# Mutations at the interface of a nanobody with a Pseudomonas DUF1652 protein

Target, a DUF1652 domain-containing protein from Pseudomonas: MEIPYPLFKELVEDEFQGMSCHCALNQDRTATLAFRLNDPKRTAYEIPAIDFASASYWDLSLLIIDLRNHLEAVEAHASLRLSA

Starting binder, a 123-residue nanobody (VHH): QVQLVESGGGLAQAGGSLRLSCAASGRTFSSYSMAWFRQPPGKEREFVAAGSPSGDLTYYADSVKGRFTISRDNAKNTVYLQMNSLKPEDTAVYYCAAGENPFTRRPEYFLYWGQGTQVTVSS

The site combines target residues I47 to D51, a strand running into a loop, with a helical face bearing L62, L63, D66, L67 and H70. It is largely hydrophobic, bordered by the acidic D51, D66 and nearby D28. The binder's CDR2 meets the helix, while CDR3 spans both elements.

All structures and binding outcomes here are computed rather than measured. Numbering is sequential along each chain and follows no antibody scheme. Mutations are always in the binder, and each design is compared with the working design, the best one so far.

## 1. D56Y, L57V and N101H

Introducing D56Y, L57V and N101H greatly increases predicted affinity. In CDR2, D56 only grazes target L62, whereas Y56 rests against it, and V57 meets target D59 and L62 where L57 met L63. In CDR3, H101 keeps the asparagine's hydrogen bond to the target P48 backbone and adds packing against I47 and I50.

Binder P102 takes over contacts with target I47 and L67 from binder F103, and binder S54 gains a backbone hydrogen bond to target D66. Better coverage of hydrophobic surface is a plausible explanation, though no single mutation can be credited. All three enter the working design.

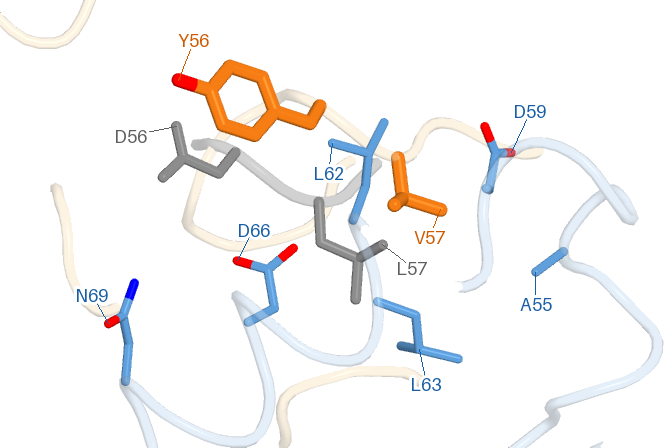
L57V and D56Y near target D59, L62 and L63, with old side chains gray, new ones orange and target residues blue. Dashes in these pictures mark polar contacts in a single prediction; the text counts only contacts that most of the models share.

## 2. Y109N

Y109N yields a binder predicted to be far poorer than the working design. The CDR3 tyrosine lies against target P48 and A49, and with asparagine the binder cannot be placed reliably. A small polar amide probably cannot cover this nonpolar patch as the ring does. Y109 stays.

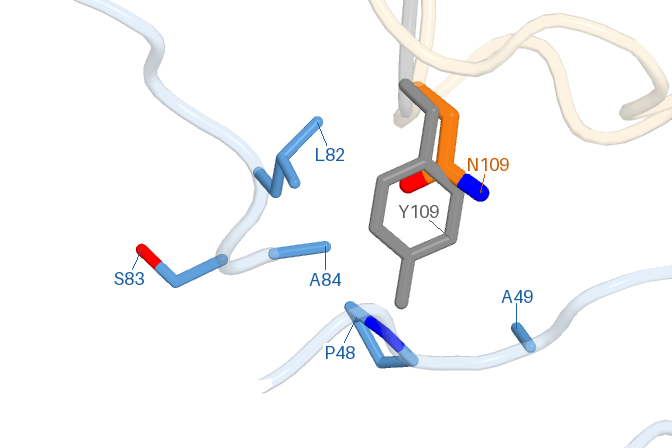
Y109N, laid onto the earlier design's pose, near target P48, A49, L82 and S83.

## 3. R106P

Consider R106P, which is predicted to hurt binding severely. R106 in CDR3 forms a salt bridge with target D28 and touches A49; the variant has no well-defined binding mode. Proline removes the charge and restricts the backbone, and either could be responsible. R106 is retained.

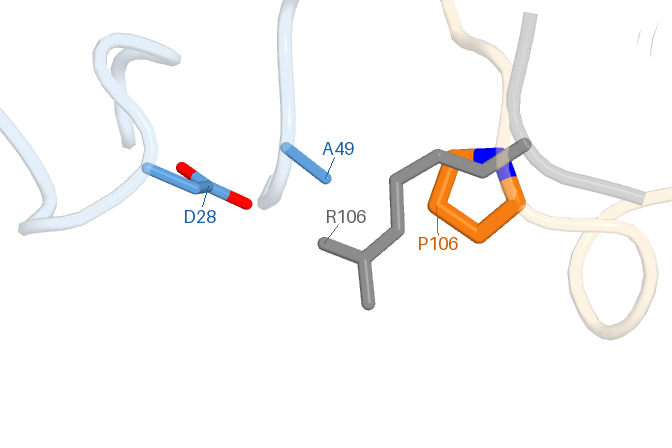
R106P beside target D28 and A49.

## 4. S52D, E100A and F103W

With S52D, E100A and F103W, the binder is expected to bind far less avidly. In the working design, binder S52 hydrogen-bonds to target D66, the binder E100 backbone bonds to target H70, and binder F103 sits among target I50, D51, F52, S54, A55 and L63.

No dependable complex emerges. Aspartate may repel target D66 and tryptophan may be too bulky, but the effects cannot be separated. None is kept.

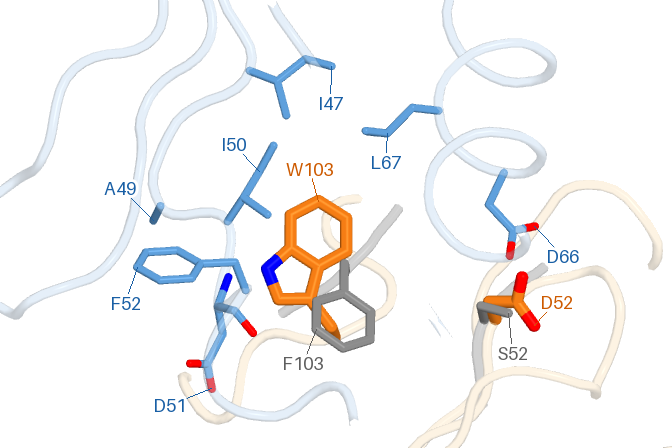
F103W and S52D, laid onto the earlier design's pose, near target I50, D51, F52 and D66.

## 5. F103P

Introducing F103P sharply decreases predicted affinity. Besides its side-chain packing, F103 makes a backbone-to-backbone hydrogen bond with target D51. Proline has neither the aromatic ring nor a backbone amide hydrogen, which may explain why its placement is uncertain. The mutation is discarded.

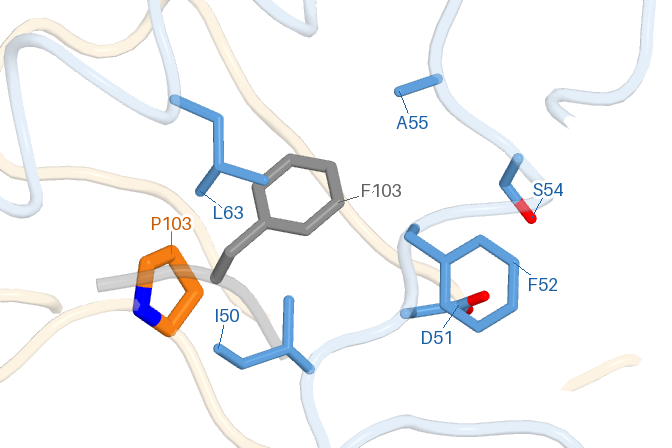
F103P among target I50, D51, A55 and L63.

## 6. S52G

S52G gives a much poorer predicted binder. The CDR2 serine's hydrogen bond to target D66 disappears, leaving glycine scarcely in contact. Binder V57 also loses target D59, and binder F103 loses target S54. The hydroxyl, a good donor for a carboxylate, probably helps seat CDR2 on the helix. S52 stays.

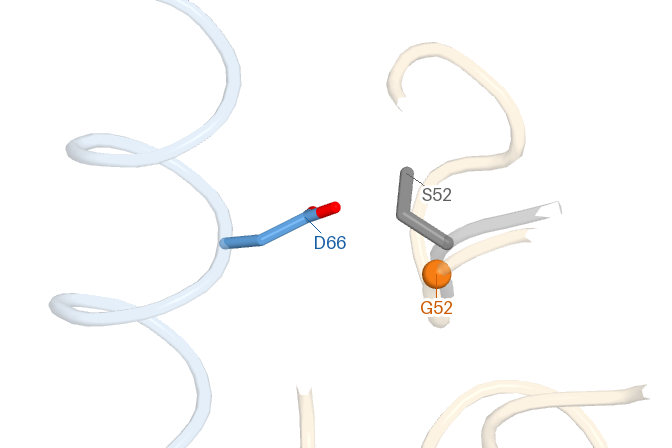
S52G beside target D66.

## 7. F103M

Consider F103M, which is predicted to help binding. Methionine preserves the backbone hydrogen bond with target D51 and the packing against D51, S54, A55 and L63. It gives up target I50 and F52, and binder V57 loses target D59.

These contacts alone do not explain the gain, although a flexible side chain may fit the pocket more comfortably than a rigid ring. M103 joins the working design.

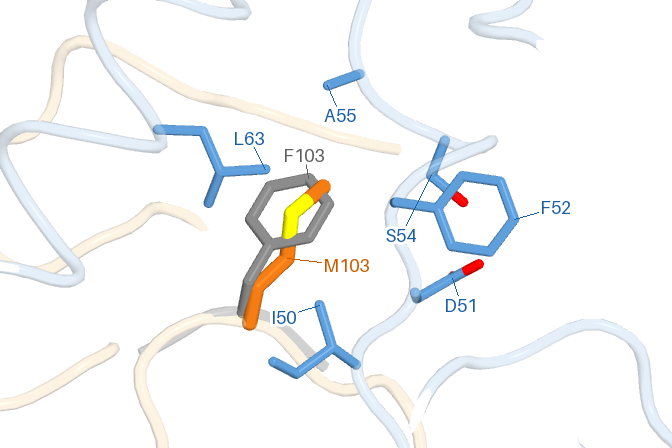
F103M among target I50, D51, F52, S54, A55 and L63.

## 8. T104G

With T104G, the binder is expected to hold the target far less tightly. T104 in CDR3 only brushes target A49 and D51, and glycine still brushes A49, so the contacts do not account for so large a loss. Glycine might loosen the loop between binder M103 and R105. T104 is retained.

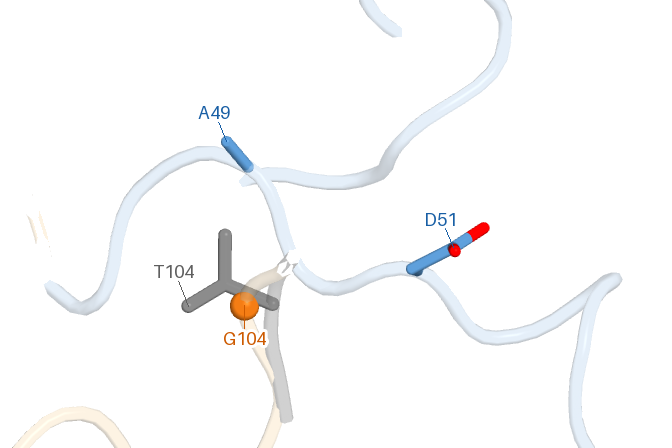
T104G near target A49 and D51.

## 9. S54Q and Y109G

Introducing S54Q and Y109G greatly lowers computed affinity. Binder S54 in CDR2 bonds to target D66 through both backbone and side chain, while binder Y109 covers target P48 and A49. The variant settles into no clear arrangement. Glutamine may be too long for the serine's geometry, and glycine offers nothing in place of the ring. Neither is kept.

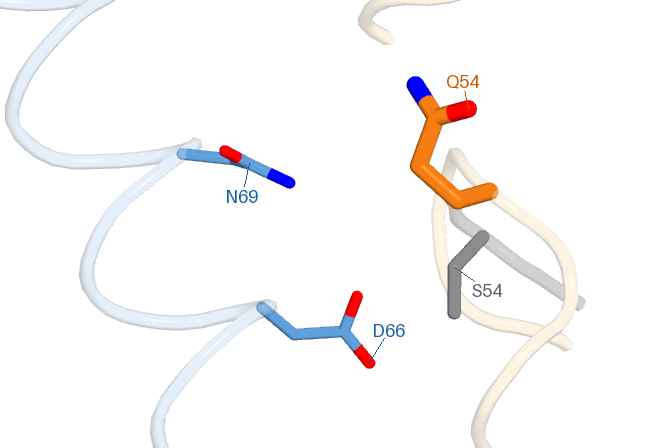
Binder S54Q near target D66 and N69.

## 10. V57H and M103Y

V57H with M103Y makes a binder predicted to be far weaker than the working design. H57 keeps valine's contacts with target L62 and L63, and adds packing and a hydrogen bond at D59, the latter to its backbone. Y103 still engages target D51 and L63, exchanges packing at S54 and A55 for I50, and bonds to the A55 backbone.

However, binder S54 loses its backbone bond to target D66, and binder Y59 parts from target S54. The larger side chains may gain their contacts at their neighbors' expense. Both are dropped.

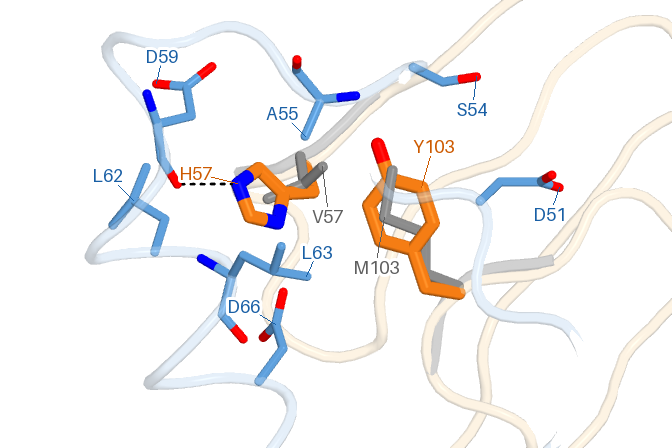
M103Y and V57H near target D51, A55, D59, L62 and L63.

## 11. S54N, R105T and Y109M

Next come S54N, R105T and Y109M, which together badly impair modelled binding. R105 in CDR3 lies against target D51, forms a salt bridge with it and hydrogen-bonds to target S54; threonine lacks both its reach and its charge. The other mutations alter the partners of target D66, P48 and A49. With no reliable complex, the loss cannot be apportioned, and the working design stands.

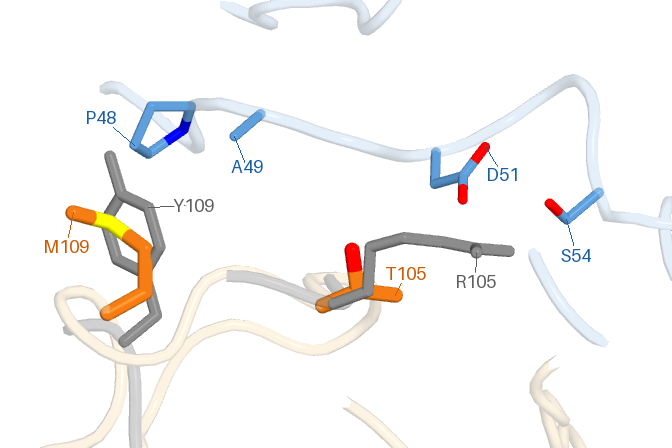
Y109M and R105T near target P48, A49, D51 and S54.

## 12. S52N, S54P and Y109M

With S52N, S54P and Y109M, much weaker binding is expected. Both serines that bond to target D66 are replaced, as is the ring over target P48 and A49, and the new contacts cannot be assigned. Proline cannot donate the hydrogen bonds that binder S54 supplies, but any of the three could contribute. None is carried forward.

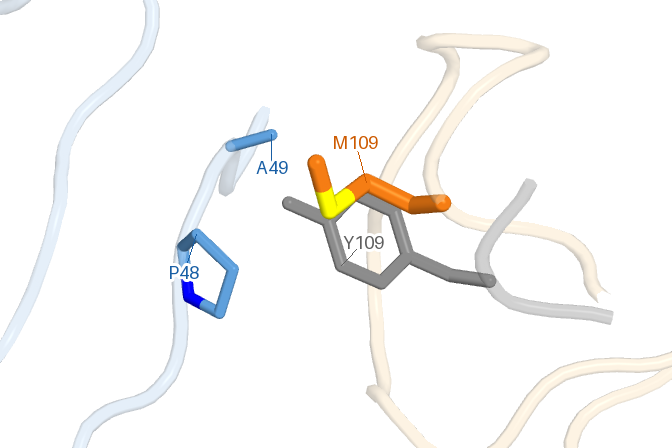
Y109M beside target P48 and A49.

## 13. R106Q

Introducing R106Q decreases predicted affinity. A neutral hydrogen bond replaces the salt bridge to target D28, and this position's packing against target A49 is lost, although binder T104 gains a bond to the A49 backbone. The penalty is milder than with proline, suggesting that a polar partner for D28 partly substitutes for a charged one. R106 stays.

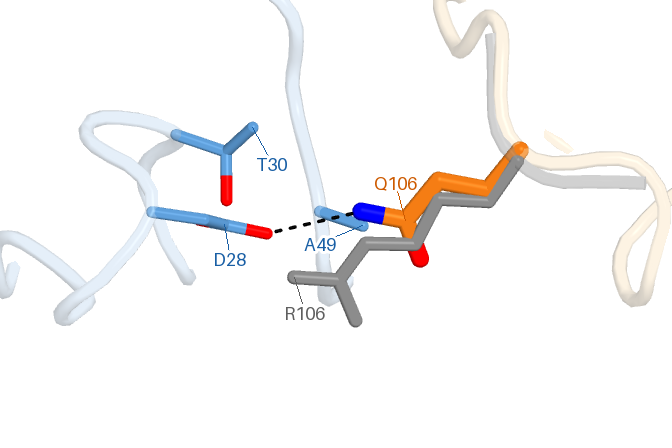
R106Q near target D28, T30 and A49.

## 14. Y56I and R105H

Y56I with R105H produces a far poorer predicted binder. Before mutation, Y56 contacts target L62 and R105 engages target D51 and S54; afterward, no binding mode is well supported. Isoleucine remains hydrophobic, whereas histidine is short and mostly neutral, so loss of the salt bridge is a reasonable but unproven explanation. Neither is kept.

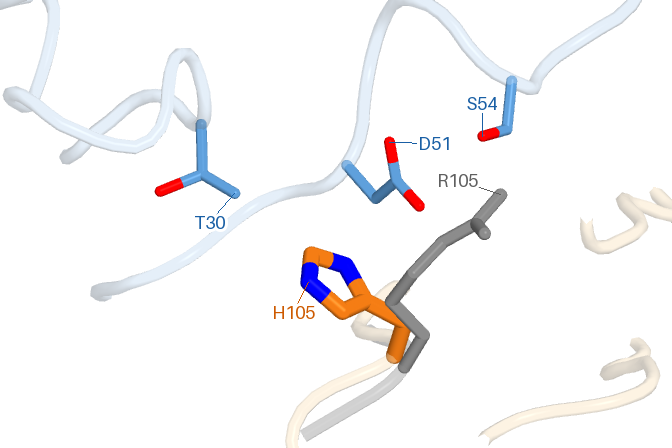
R105H near target T30, D51 and S54.

## 15. Y56M

Consider Y56M, which leaves predicted binding essentially unchanged. Methionine rests on target L62 just as tyrosine does, and binder V57 regains target D59. The leucine apparently accepts a nonpolar partner with or without a ring. As there is no clear gain, the working design keeps Y56.

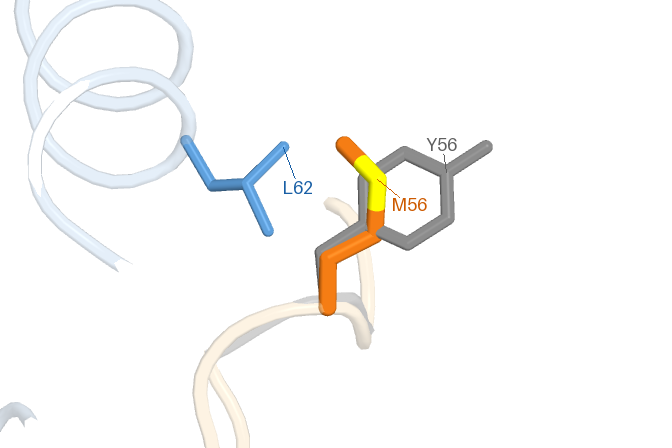
Y56M beside target L62.

## 16. V57S and M103F

With V57S and M103F, the binder is expected to bind far less avidly. Its position on the target shifts: S57 abandons target L62 and L63 to hydrogen-bond with D66. F103 keeps target L63 and the D51 backbone bond, but meets I50, D66 and L67 instead of packing at D51, S54 and A55.

Binder Y56 gains target I65 and D66, binder H101 trades target I47 for P48, and binder S54 loses its backbone bond to target D66. Removing a hydrophobic contact while reversing a favorable mutation probably unsettles both loops. Both changes are discarded.

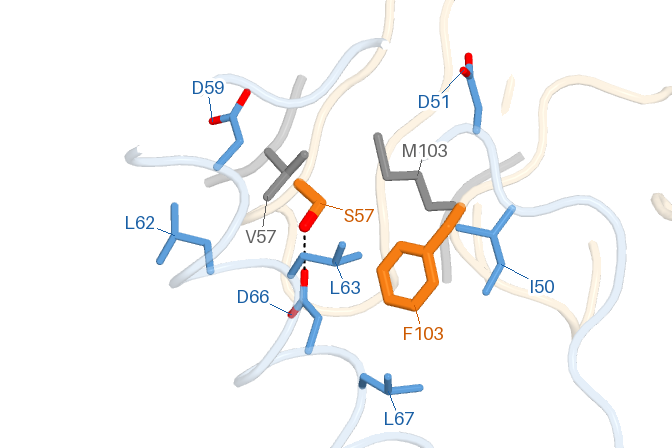
M103F and V57S near target I50, D51, L62, L63, D66 and L67.

## 17. V57L, H101Y and M103F

Introducing V57L, H101Y and M103F strongly reduces predicted affinity. L57 adds target D59 to valine's contacts. Y101 touches target I47 and P48 but loses I50 and histidine's hydrogen bond to the P48 backbone. F103 retains the bond with target D51, while its packing is confined to I50 and L63.

Binder T104 gains contact with target A49, but binder P102 loses target L67, and the backbone bond from binder S54 to target D66 breaks again. Three bulkier residues may crowd the interface. None is kept.

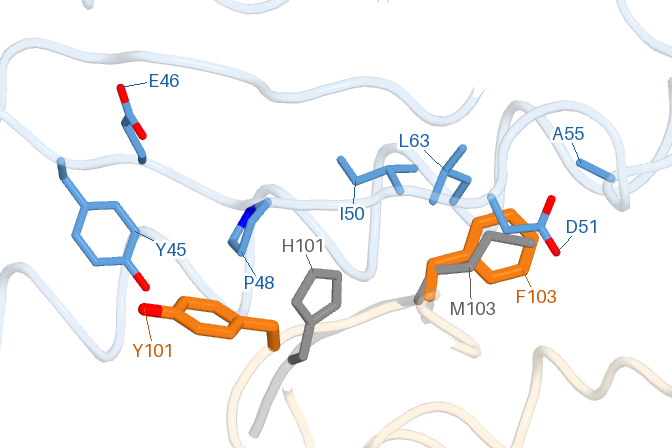
M103F and H101Y near target P48, I50, D51 and L63.

## 18. T104I, R105K and Y109F

T104I, R105K and Y109F give a binder predicted to fall far below the working design. The original residues face target P48, A49, D51 and S54, and the variant cannot be positioned with any certainty. Lysine keeps the charge and phenylalanine the ring, so arginine's guanidinium group, the two lost hydroxyls or isoleucine's added bulk may matter. The individual effects are unresolved, and all three are dropped.

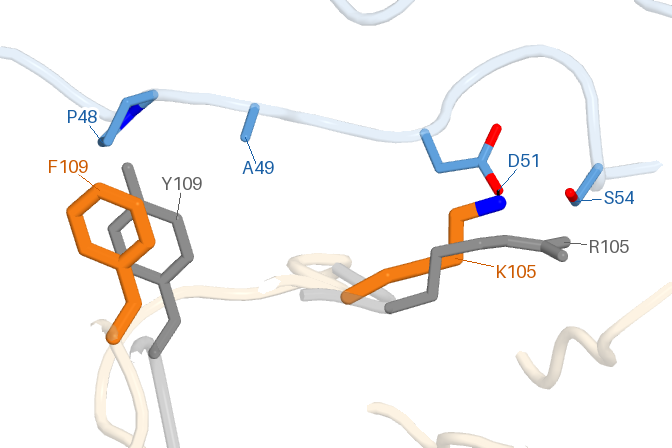
R105K and Y109F near target P48, A49, D51 and S54.

## 19. Y56F and E100H

Consider Y56F and E100H, which together are predicted to help binding. F56 preserves tyrosine's contact with target L62. H100 in CDR3 keeps the backbone hydrogen bond to target H70 and adds packing against L80.

Binder Y109 now also reaches target L82 and S83, and binder L111 reaches target S83. This extension onto the target's C-terminal loop may explain the gain, although neither mutation is tested alone. Both are carried forward.

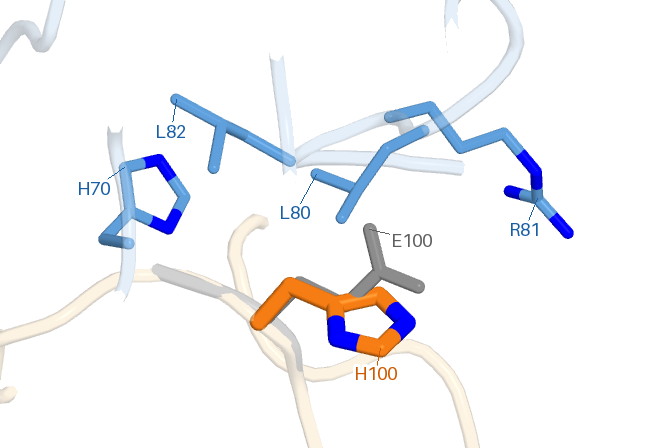
E100H near target H70, L80, R81 and L82.

## The final design

Design 19 is the best overall, with a confidently modelled interface and predicted binding far better than that of the starting nanobody. It carries D56F, L57V, E100H, N101H and F103M.

Final sequence: QVQLVESGGGLAQAGGSLRLSCAASGRTFSSYSMAWFRQPPGKEREFVAAGSPSGFVTYYADSVKGRFTISRDNAKNTVYLQMNSLKPEDTAVYYCAAGHHPMTRRPEYFLYWGQGTQVTVSS

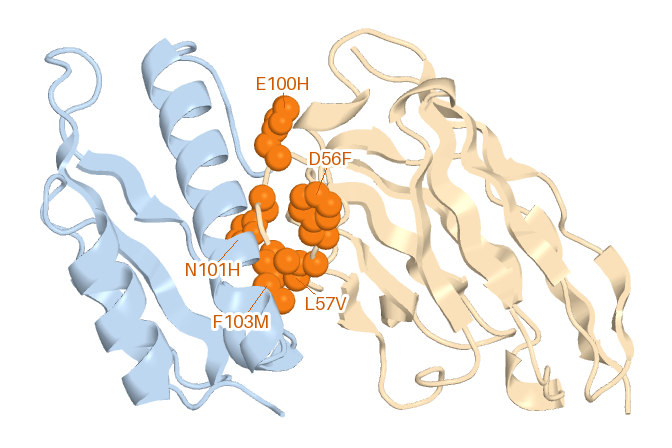
The final complex, with the target pale blue, the binder pale orange and side chains that differ from the start as orange spheres.

## What this target wants from a binder

The predictions favor a hydrophobic center with a matched partner for each of three target aspartates. Binder S52 and S54 hydrogen-bond to target D66, while binder R105 and R106 form salt bridges with target D51 and D28, respectively.

At the center, the favored binder residues are H101, which combines packing with a bond to the target P48 backbone, P102 against target I47, L67 and H70, and methionine rather than phenylalanine at 103. Target L62 suits a sizeable hydrophobic residue at binder position 56, with a compact valine at 57. Binder Y109 covers target P48 and A49 and, with binder H100 and L111, engages the C-terminal loop.

The predictions disfavor proline at binder positions 103 and 106, glycine at 52 and 104, loss of charge at 106 and a small polar residue at 109. Combinations that replace binder S54 or R105, or enlarge 57 and 103 together, also fare poorly. New contacts need not improve predicted binding when the hydrogen bonds to target D66 are disturbed along the way.